# Antibody Fv variants against a DRBM domain-containing protein

## The starting interface

The starting design was an antibody Fv lying across the strands and a neighbouring helical surface of a DRBM domain-containing protein from Rhizoctonia solani. All structures and binding outcomes described here were computed, and none was checked by experiment.

Target sequence: MSTNFSVNPDDFVMKLNNLLQAKGKLNTLSWRETSSGPAHGPEWTISAYINNQEYGYGTHRTKQGARHQAARMALDQLALLDSIDEDDLQEFD

Starting design: VH: QVQLQQWGAGLLKPSETLSLTCAVYGGSFSDGKWSWIRQPPGKGLEWIGEITQSLTTNYNPSLKSRVTMSVDTSKNQFSLKVSSVTAADTAVYFCARSELIEPRSFVWGKGTTVTVSS VL: QSVLTQPPSASGTPGQRVSISCSGSSSKYARFYVWWYQQLPGTAPKLLIFFDNKRPSGVPDRFSGSKSGTSASLAISGLRSEDEADYYCAARILILQAWVFGTGTKVTVL

Modelled complex:
Amino acid sequence: MSTNFSVNPDDFVMKLNNLLQAKGKLNTLSWRETSSGPAHGPEWTISAYINNQEYGYGTHRTKQGARHQAARMALDQLALLDSIDEDDLQEFD
Amino acid sequence: QVQLQQWGAGLLKPSETLSLTCAVYGGSFSDGKWSWIRQPPGKGLEWIGEITQSLTTNYNPSLKSRVTMSVDTSKNQFSLKVSSVTAADTAVYFCARSELIEPRSFVWGKGTTVTVSS
Amino acid sequence: QSVLTQPPSASGTPGQRVSISCSGSSSKYARFYVWWYQQLPGTAPKLLIFFDNKRPSGVPDRFSGSKSGTSASLAISGLRSEDEADYYCAARILILQAWVFGTGTKVTVL
């Protein structure tokens, strides 16, 4: 998938990777995964971590679906963080 | 499987420090997040803070200045301190565990009633 | 000032359907998953619903959850006298690395 050239505007994993790469932070992204239920038809839950903080999570019948949901949530949280004024960001100093 | 037992002083005077301890049986701190949650009489639930799976802390922003949580891994226990208590801190205090990924729900201890005299 | 707002009370007669809303007070929390807990008097809360609409094993299917935008809902169909309890929604607010509980709803079975 990462080598597939996609123009899908809803590819949230690619959007997250691209955003973090542009900020020089892609190396801080990691994923935690688990599956539950019967081996036949498991459900996946995935969390996206950036700088050891969780920014998104999702659950889906497929890993790709769960990762997609986690990435969408992470993008939303990063957008919220960017909308906070500079006084709220002093903890990064 | 995980069981929580909690204890601590139940009656305090204003300005004292509340101190509670929760022992963890049948699990490891690295397998979850470990919270304190309180409920004043006749009121709703308020999350106080957590020890993360990496043994760092996250606190409710409204309580952060008065709250300290700690962990003793050798005893498999985690603790809550709330400084400068007032009558507003009167509540049932629960320790709780949540899973890291799914369902991320709280499994609660039985609760400890803390009363701050007026 | 993170708040999940619920109606303070709801009521119904046995067999009716009761719904409880849970809504965020700020656009900062527009996308989140919701948990629902039932609290019987004098006890710790019990999980009913996680990730908006999933039911853990052992919870009757007359409890259901849904979410649309910033508003979530718990529905109790076929209301029974043992459903008289307090109900709380909860969410993980990731930008704050914190949990928030809703204001709570007392359900009365008439």

Numbering is sequential along each chain rather than by an antibody scheme. Binder residues are marked heavy or light, and unmarked residues belong to the target.

CDR-H3 met the strands through heavy Ile101, Glu102 and Arg104. Light Tyr33, Trp35, Phe51 and Leu94 surrounded target Tyr57, while light Arg31 and Ile95 reached the helical surface. Each candidate was made from, and compared with, the current lead, initially this design.

## CDR-H3 and CDR-L1 at the margins

The first candidate, heavy I101G + light K28S, left predicted binding about the same. Heavy Ile101 had rested against target Arg32, Glu33, Thr34 and Thr45, whereas glycine only grazed the threonines. In CDR-L1, serine settled against Leu80, which lysine had hardly reached. The changes may have been individually minor or may have offset each other, and neither was kept.

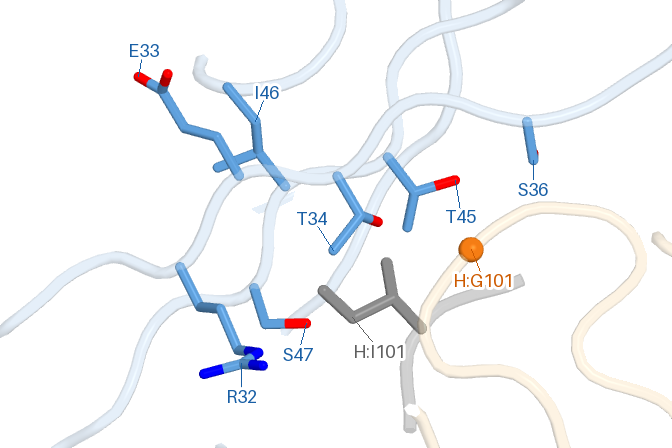
Heavy I101G near target Arg32, Thr34 and Thr45, with the old side chain gray, the new residue orange and the target's residues blue. The close-ups each come from a single predicted structure, whose polar contacts are dashed; the description keeps to bonds found in a majority of the models.

Light R31G, in CDR-L1, had a neutral predicted effect. Arginine had formed a salt bridge with Asp76 while lying against the like-charged Arg72, and glycine merely brushed Met73. Losing an attraction and a repulsion together plausibly cost little.

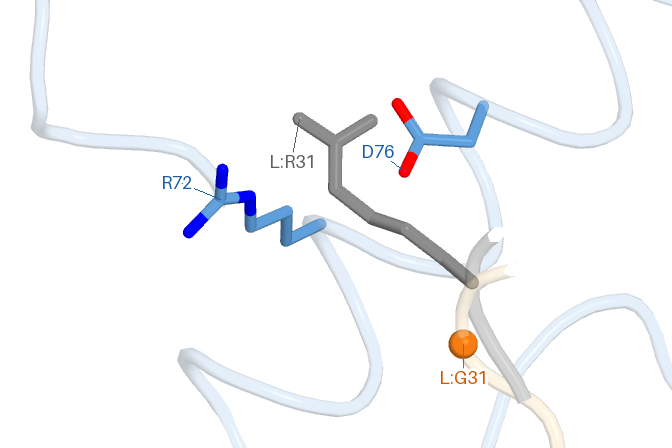
Light R31G beside target Arg72 and Asp76.

With light R31T, the modelled interface again held level. Threonine also gave up both charged neighbours for a faint touch on Met73, and heavy Pro61 gained contact with target Asp93. The lead retained its arginine.

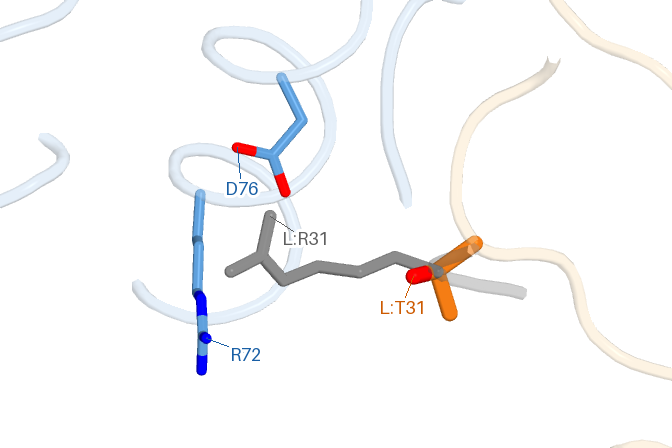
Light R31T with target Arg72 and Asp76.

Light K28W made no appreciable difference to predicted binding. Tryptophan lay against Phe92, replacing the marginal contact of lysine with Leu80, but this aromatic pairing apparently added little.

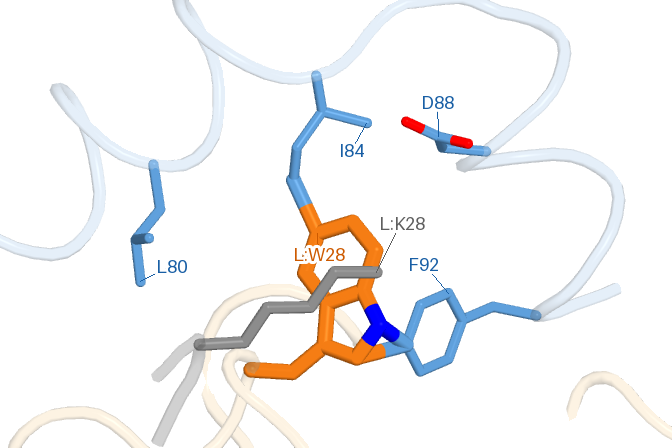
Light K28W near target Leu80, Ile84 and Phe92.

## The light chain around target Tyr57

Light F51Y, in CDR-L2, gave a poorer predicted binder. Phenylalanine had covered Thr45, Tyr57 and Thr59 on the strands. There may have been no room for an added hydroxyl, although the candidate could not be placed reliably enough to show this.

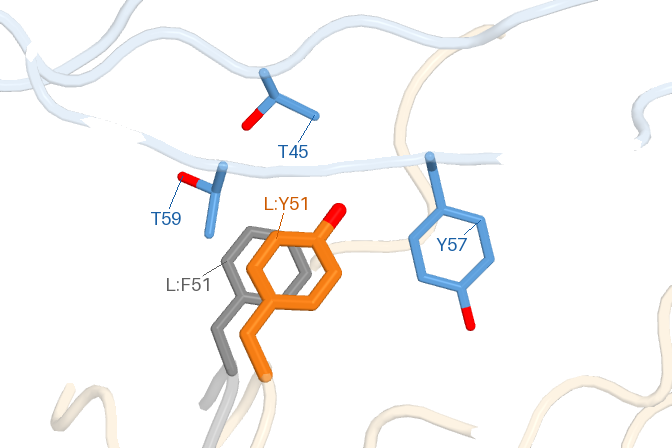
Light F51Y with target Thr45, Tyr57 and Thr59.

The predicted effect of light L94F, in CDR-L3, was negligible. Like leucine, phenylalanine touched Glu54, Tyr55, Tyr57, Met73 and Gln77, spanning strand and helix. The larger ring found no new partner, and the backbone hydrogen bond from light Ile95 to target Gln77 was lost.

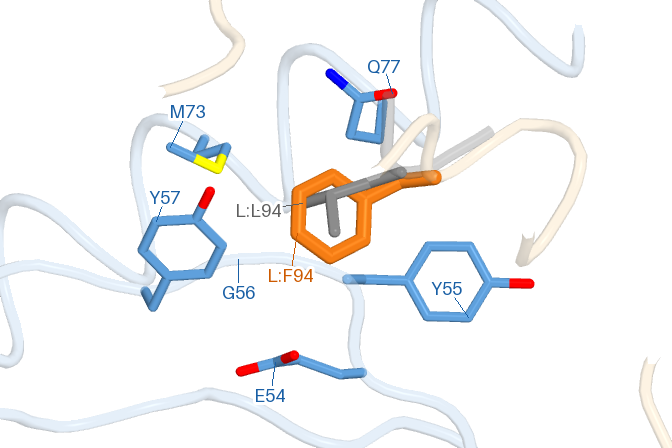
Light L94F among target Tyr55, Tyr57, Met73 and Gln77.

With light F51L + K54Q, the modelled interface deteriorated. These CDR-L2 changes removed both the ring lying on Thr45, Tyr57 and Thr59 and the charge that paired with Glu43. No dependable binding geometry emerged, and either loss could have been responsible.

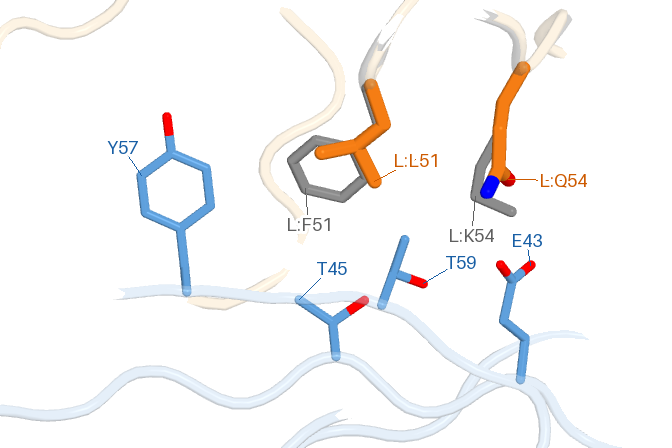
Light F51L + K54Q laid onto the earlier design's pose, near target Glu43, Thr45, Tyr57 and Thr59.

## The heavy chain and the strands

Heavy L55G + E102N produced a better predicted binder, which became the current lead. Heavy position 55, in CDR-H2, had no lasting target contact before or after. Heavy Glu102 had hydrogen-bonded to target Ser36 and Thr45 but sat near the negative Glu43. Asparagine stayed against Thr45 and bonded to Ser47. Elsewhere, light Leu94 gained target Gly56, while heavy Ile101 lost Thr34 and light Ile95 its bond to Gln77. Relief of charge repulsion is a plausible explanation, but neither change was tried alone.

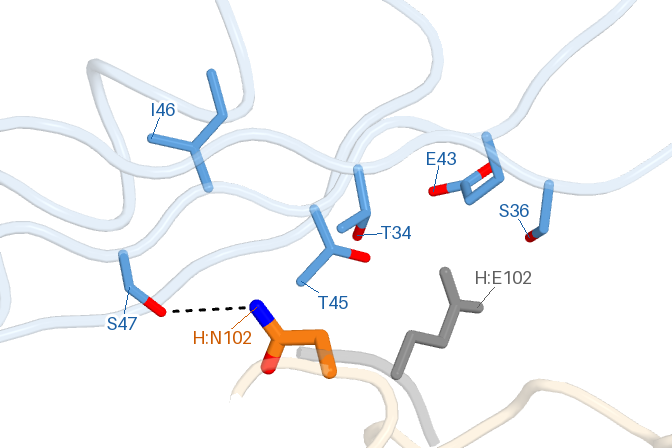
Heavy E102N near target Ser36, Glu43, Thr45 and Ser47.

## CDR-L1 and CDR-L3 along the helical surface

Light L94P improved the modelled interface and was carried forward. Proline kept the contacts of leucine with Tyr55, Tyr57, Met73 and Gln77 but released Glu54 and Gly56. Light Phe32 now reached target Met73 and Gln77, and light Ile95 recovered its backbone bond to Gln77. Since extra bulk had not helped here, proline may have acted by restraining the loop in a suitable shape.

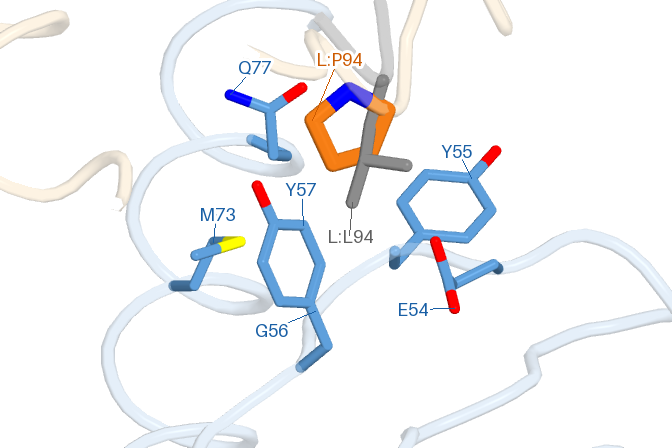
Light L94P among target Tyr55, Tyr57, Met73 and Gln77.

Tried alone, light K28S was neutral for predicted binding. Lysine lay against Leu80 in this lead, whereas serine had no persistent partner, and light Lys54 also lost contact with target Thr59. Neither contact seemed to matter much.

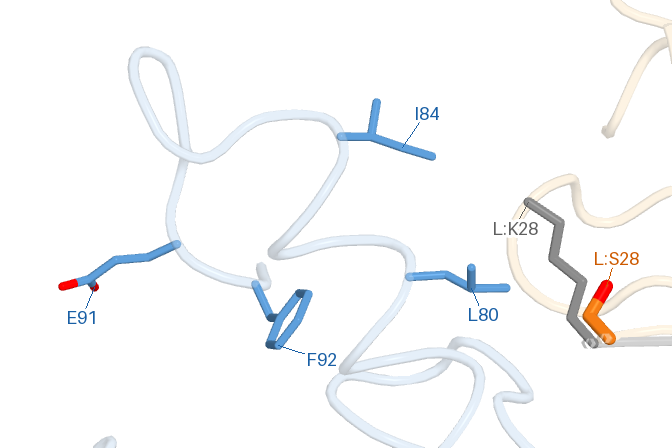
Light K28S near target Leu80, Glu91 and Phe92.

Light F32I, in CDR-L1, had a positive predicted effect and gave the new lead. Phenylalanine had touched Met73 and Gln77, while isoleucine touched only Met73. A smaller, branched side chain may have fitted the helix more comfortably, but the contacts alone did not explain the gain.

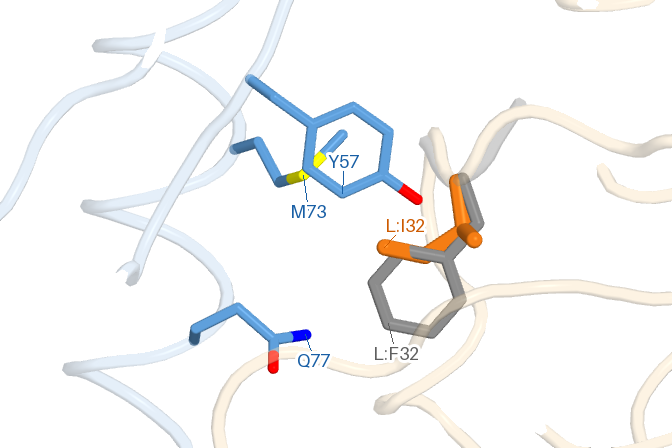
Light F32I beside target Tyr57, Met73 and Gln77.

Light L96R, in CDR-L3, yielded a poorer predicted binder. Leucine had leaned on Phe92, and arginine found no stable partner. Heavy Asn102 gained a hydrogen bond to target Thr45 and light Lys28 a contact with Leu80, apparently too little to replace the hydrophobic pairing.

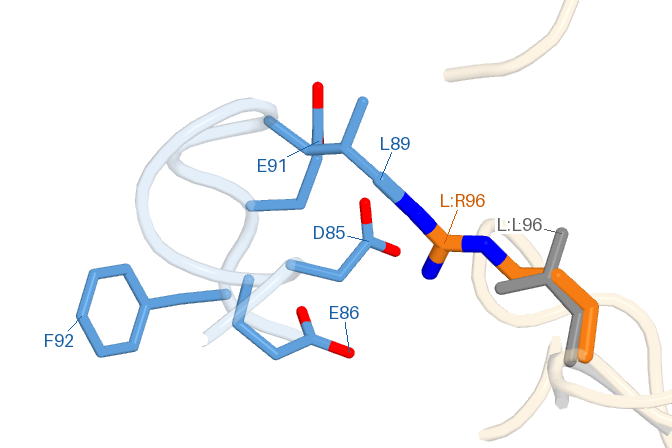
Light L96R near target Asp85, Glu86, Glu91 and Phe92.

Next door, light I95L left predicted binding essentially unchanged. Leucine no longer nestled against Gln77 but preserved the backbone bond to it, along with the contacts with Leu80 and Leu81. Either isomer appeared to suit this nonpolar patch, and isoleucine stayed.

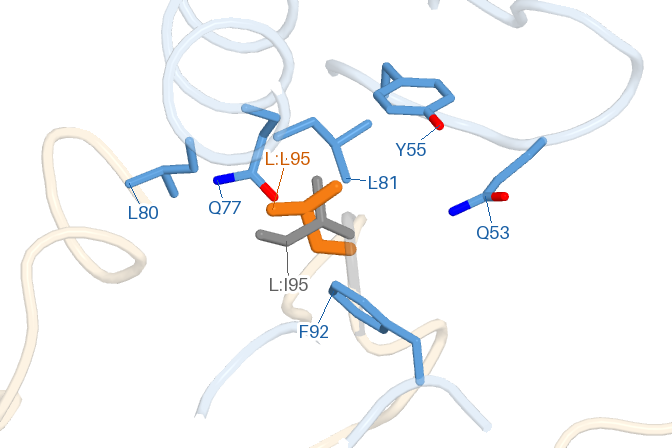
Light I95L with target Gln77, Leu80 and Leu81.

After light R92N + L96H, both in CDR-L3, the modelled interface deteriorated sharply. Light Arg92 had lain against target Tyr57 and made a backbone hydrogen bond to it, while light Leu96 had met Phe92. The candidate had no trustworthy placement. Disturbing both supports may have unseated the loop, but their shares could not be separated.

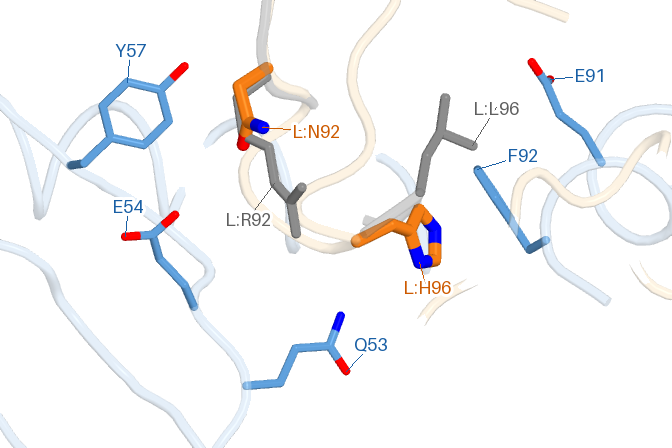
Light R92N + L96H laid onto the earlier design's pose, near target Tyr57 and Phe92.

Light S27I, in CDR-L1, was neither a better nor a poorer predicted binder. Isoleucine made fuller contact with Leu80, which serine had only skimmed, suggesting that more coverage of this residue offered little.

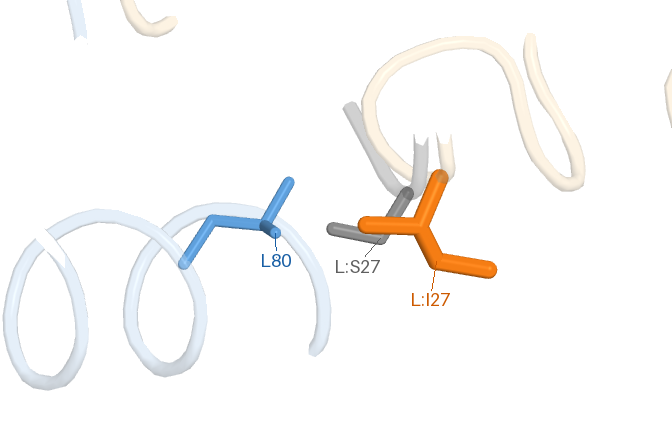
Light S27I beside target Leu80.

For light K28N + Q97T, the predicted effect was negative. In the current lead, light Lys28 made a backbone hydrogen bond to target Gln77, whereas asparagine lay against Leu80. In CDR-L3, the shorter threonine scarcely reached Gln53, where glutamine had rested. Either loss might account for the decline, although other changes at light position 28 had been tolerated in earlier leads.

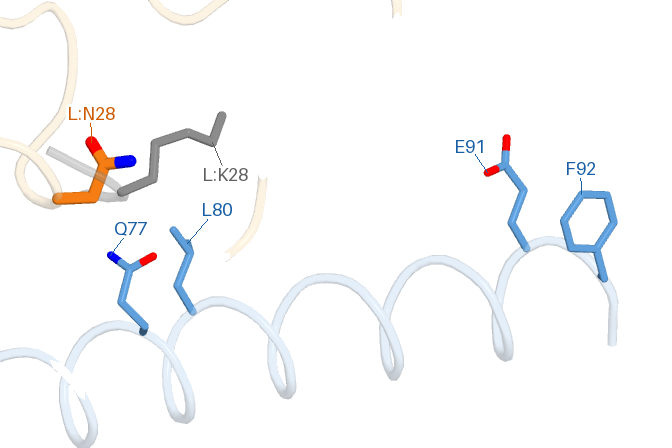
Light K28N near target Gln77 and Leu80.

## CDR-H3 on the strands

Heavy L100E had no clear effect on predicted binding. Glutamate formed a salt bridge with Arg32, which leucine had only brushed. The cost of stripping water from the charges may have cancelled their attraction.

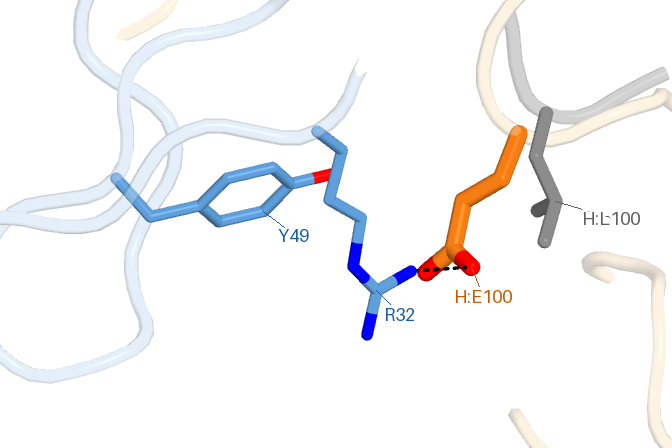
Heavy L100E with target Arg32 and Tyr49.

Heavy N102I made a poorer predicted binder. Asparagine hydrogen-bonded to Ser36 in this lead, which isoleucine could not do. Isoleucine kept Thr45 and reached Tyr57, while heavy Arg104 lost both its contact with Tyr57 and its bond to Ser47. The nonpolar branch may therefore have displaced a useful neighbour.

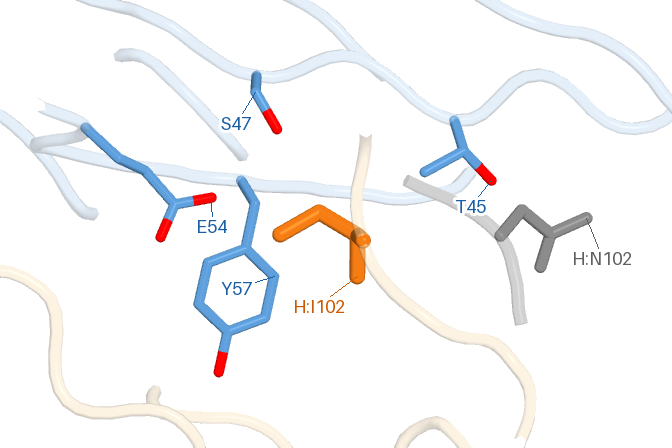
Heavy N102I, with the old binder laid onto the new pose, near target Thr45, Ser47 and Tyr57.

## The interface as a whole

The best design carried heavy L55G + E102N and light F32I + L94P. It was a far better predicted binder than the start, with a confidently modelled interface.

Final design: VH: QVQLQQWGAGLLKPSETLSLTCAVYGGSFSDGKWSWIRQPPGKGLEWIGEITQSGTTNYNPSLKSRVTMSVDTSKNQFSLKVSSVTAADTAVYFCARSELINPRSFVWGKGTTVTVSS VL: QSVLTQPPSASGTPGQRVSISCSGSSSKYARIYVWWYQQLPGTAPKLLIFFDNKRPSGVPDRFSGSKSGTSASLAISGLRSEDEADYYCAARIPILQAWVFGTGTKVTVL

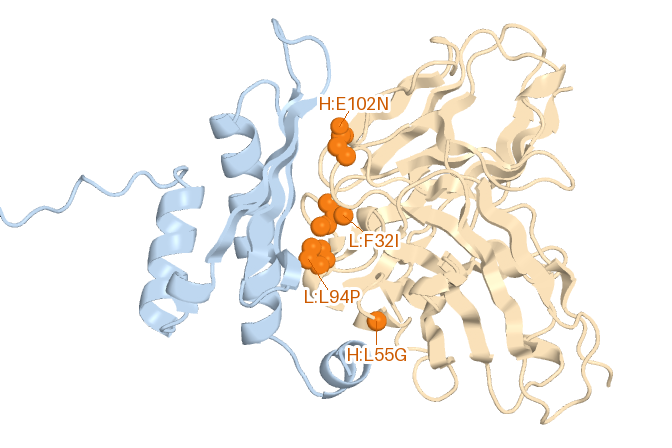
The whole final complex, with the target pale blue, the binder pale orange and the side chains that differ from the start as orange spheres.

The predictions favored enclosing target Tyr57 with light Tyr33, Trp35, Phe51 and Arg92 and heavy Arg104, although only light Phe51 among these was changed alone. Toward target Met73 and Gln77, they preferred compact nonpolar residues, namely proline at light 94 and isoleucine at light 32. Aliphatic side chains at light 95 and 96 suited target Leu80, Leu81 and Phe92. On the strands, the favored arrangement placed a neutral hydrogen-bonding residue at heavy 102, with the positive light Lys54 and heavy Arg104 facing target Glu43 and Glu54, respectively.

The predictions disfavored tyrosine at light 51, arginine at light 96 and isoleucine at heavy 102, as well as the light-chain pairs F51L + K54Q, K28N + Q97T and especially R92N + L96H. Added bulk or an extra salt bridge at the margins brought no predicted benefit.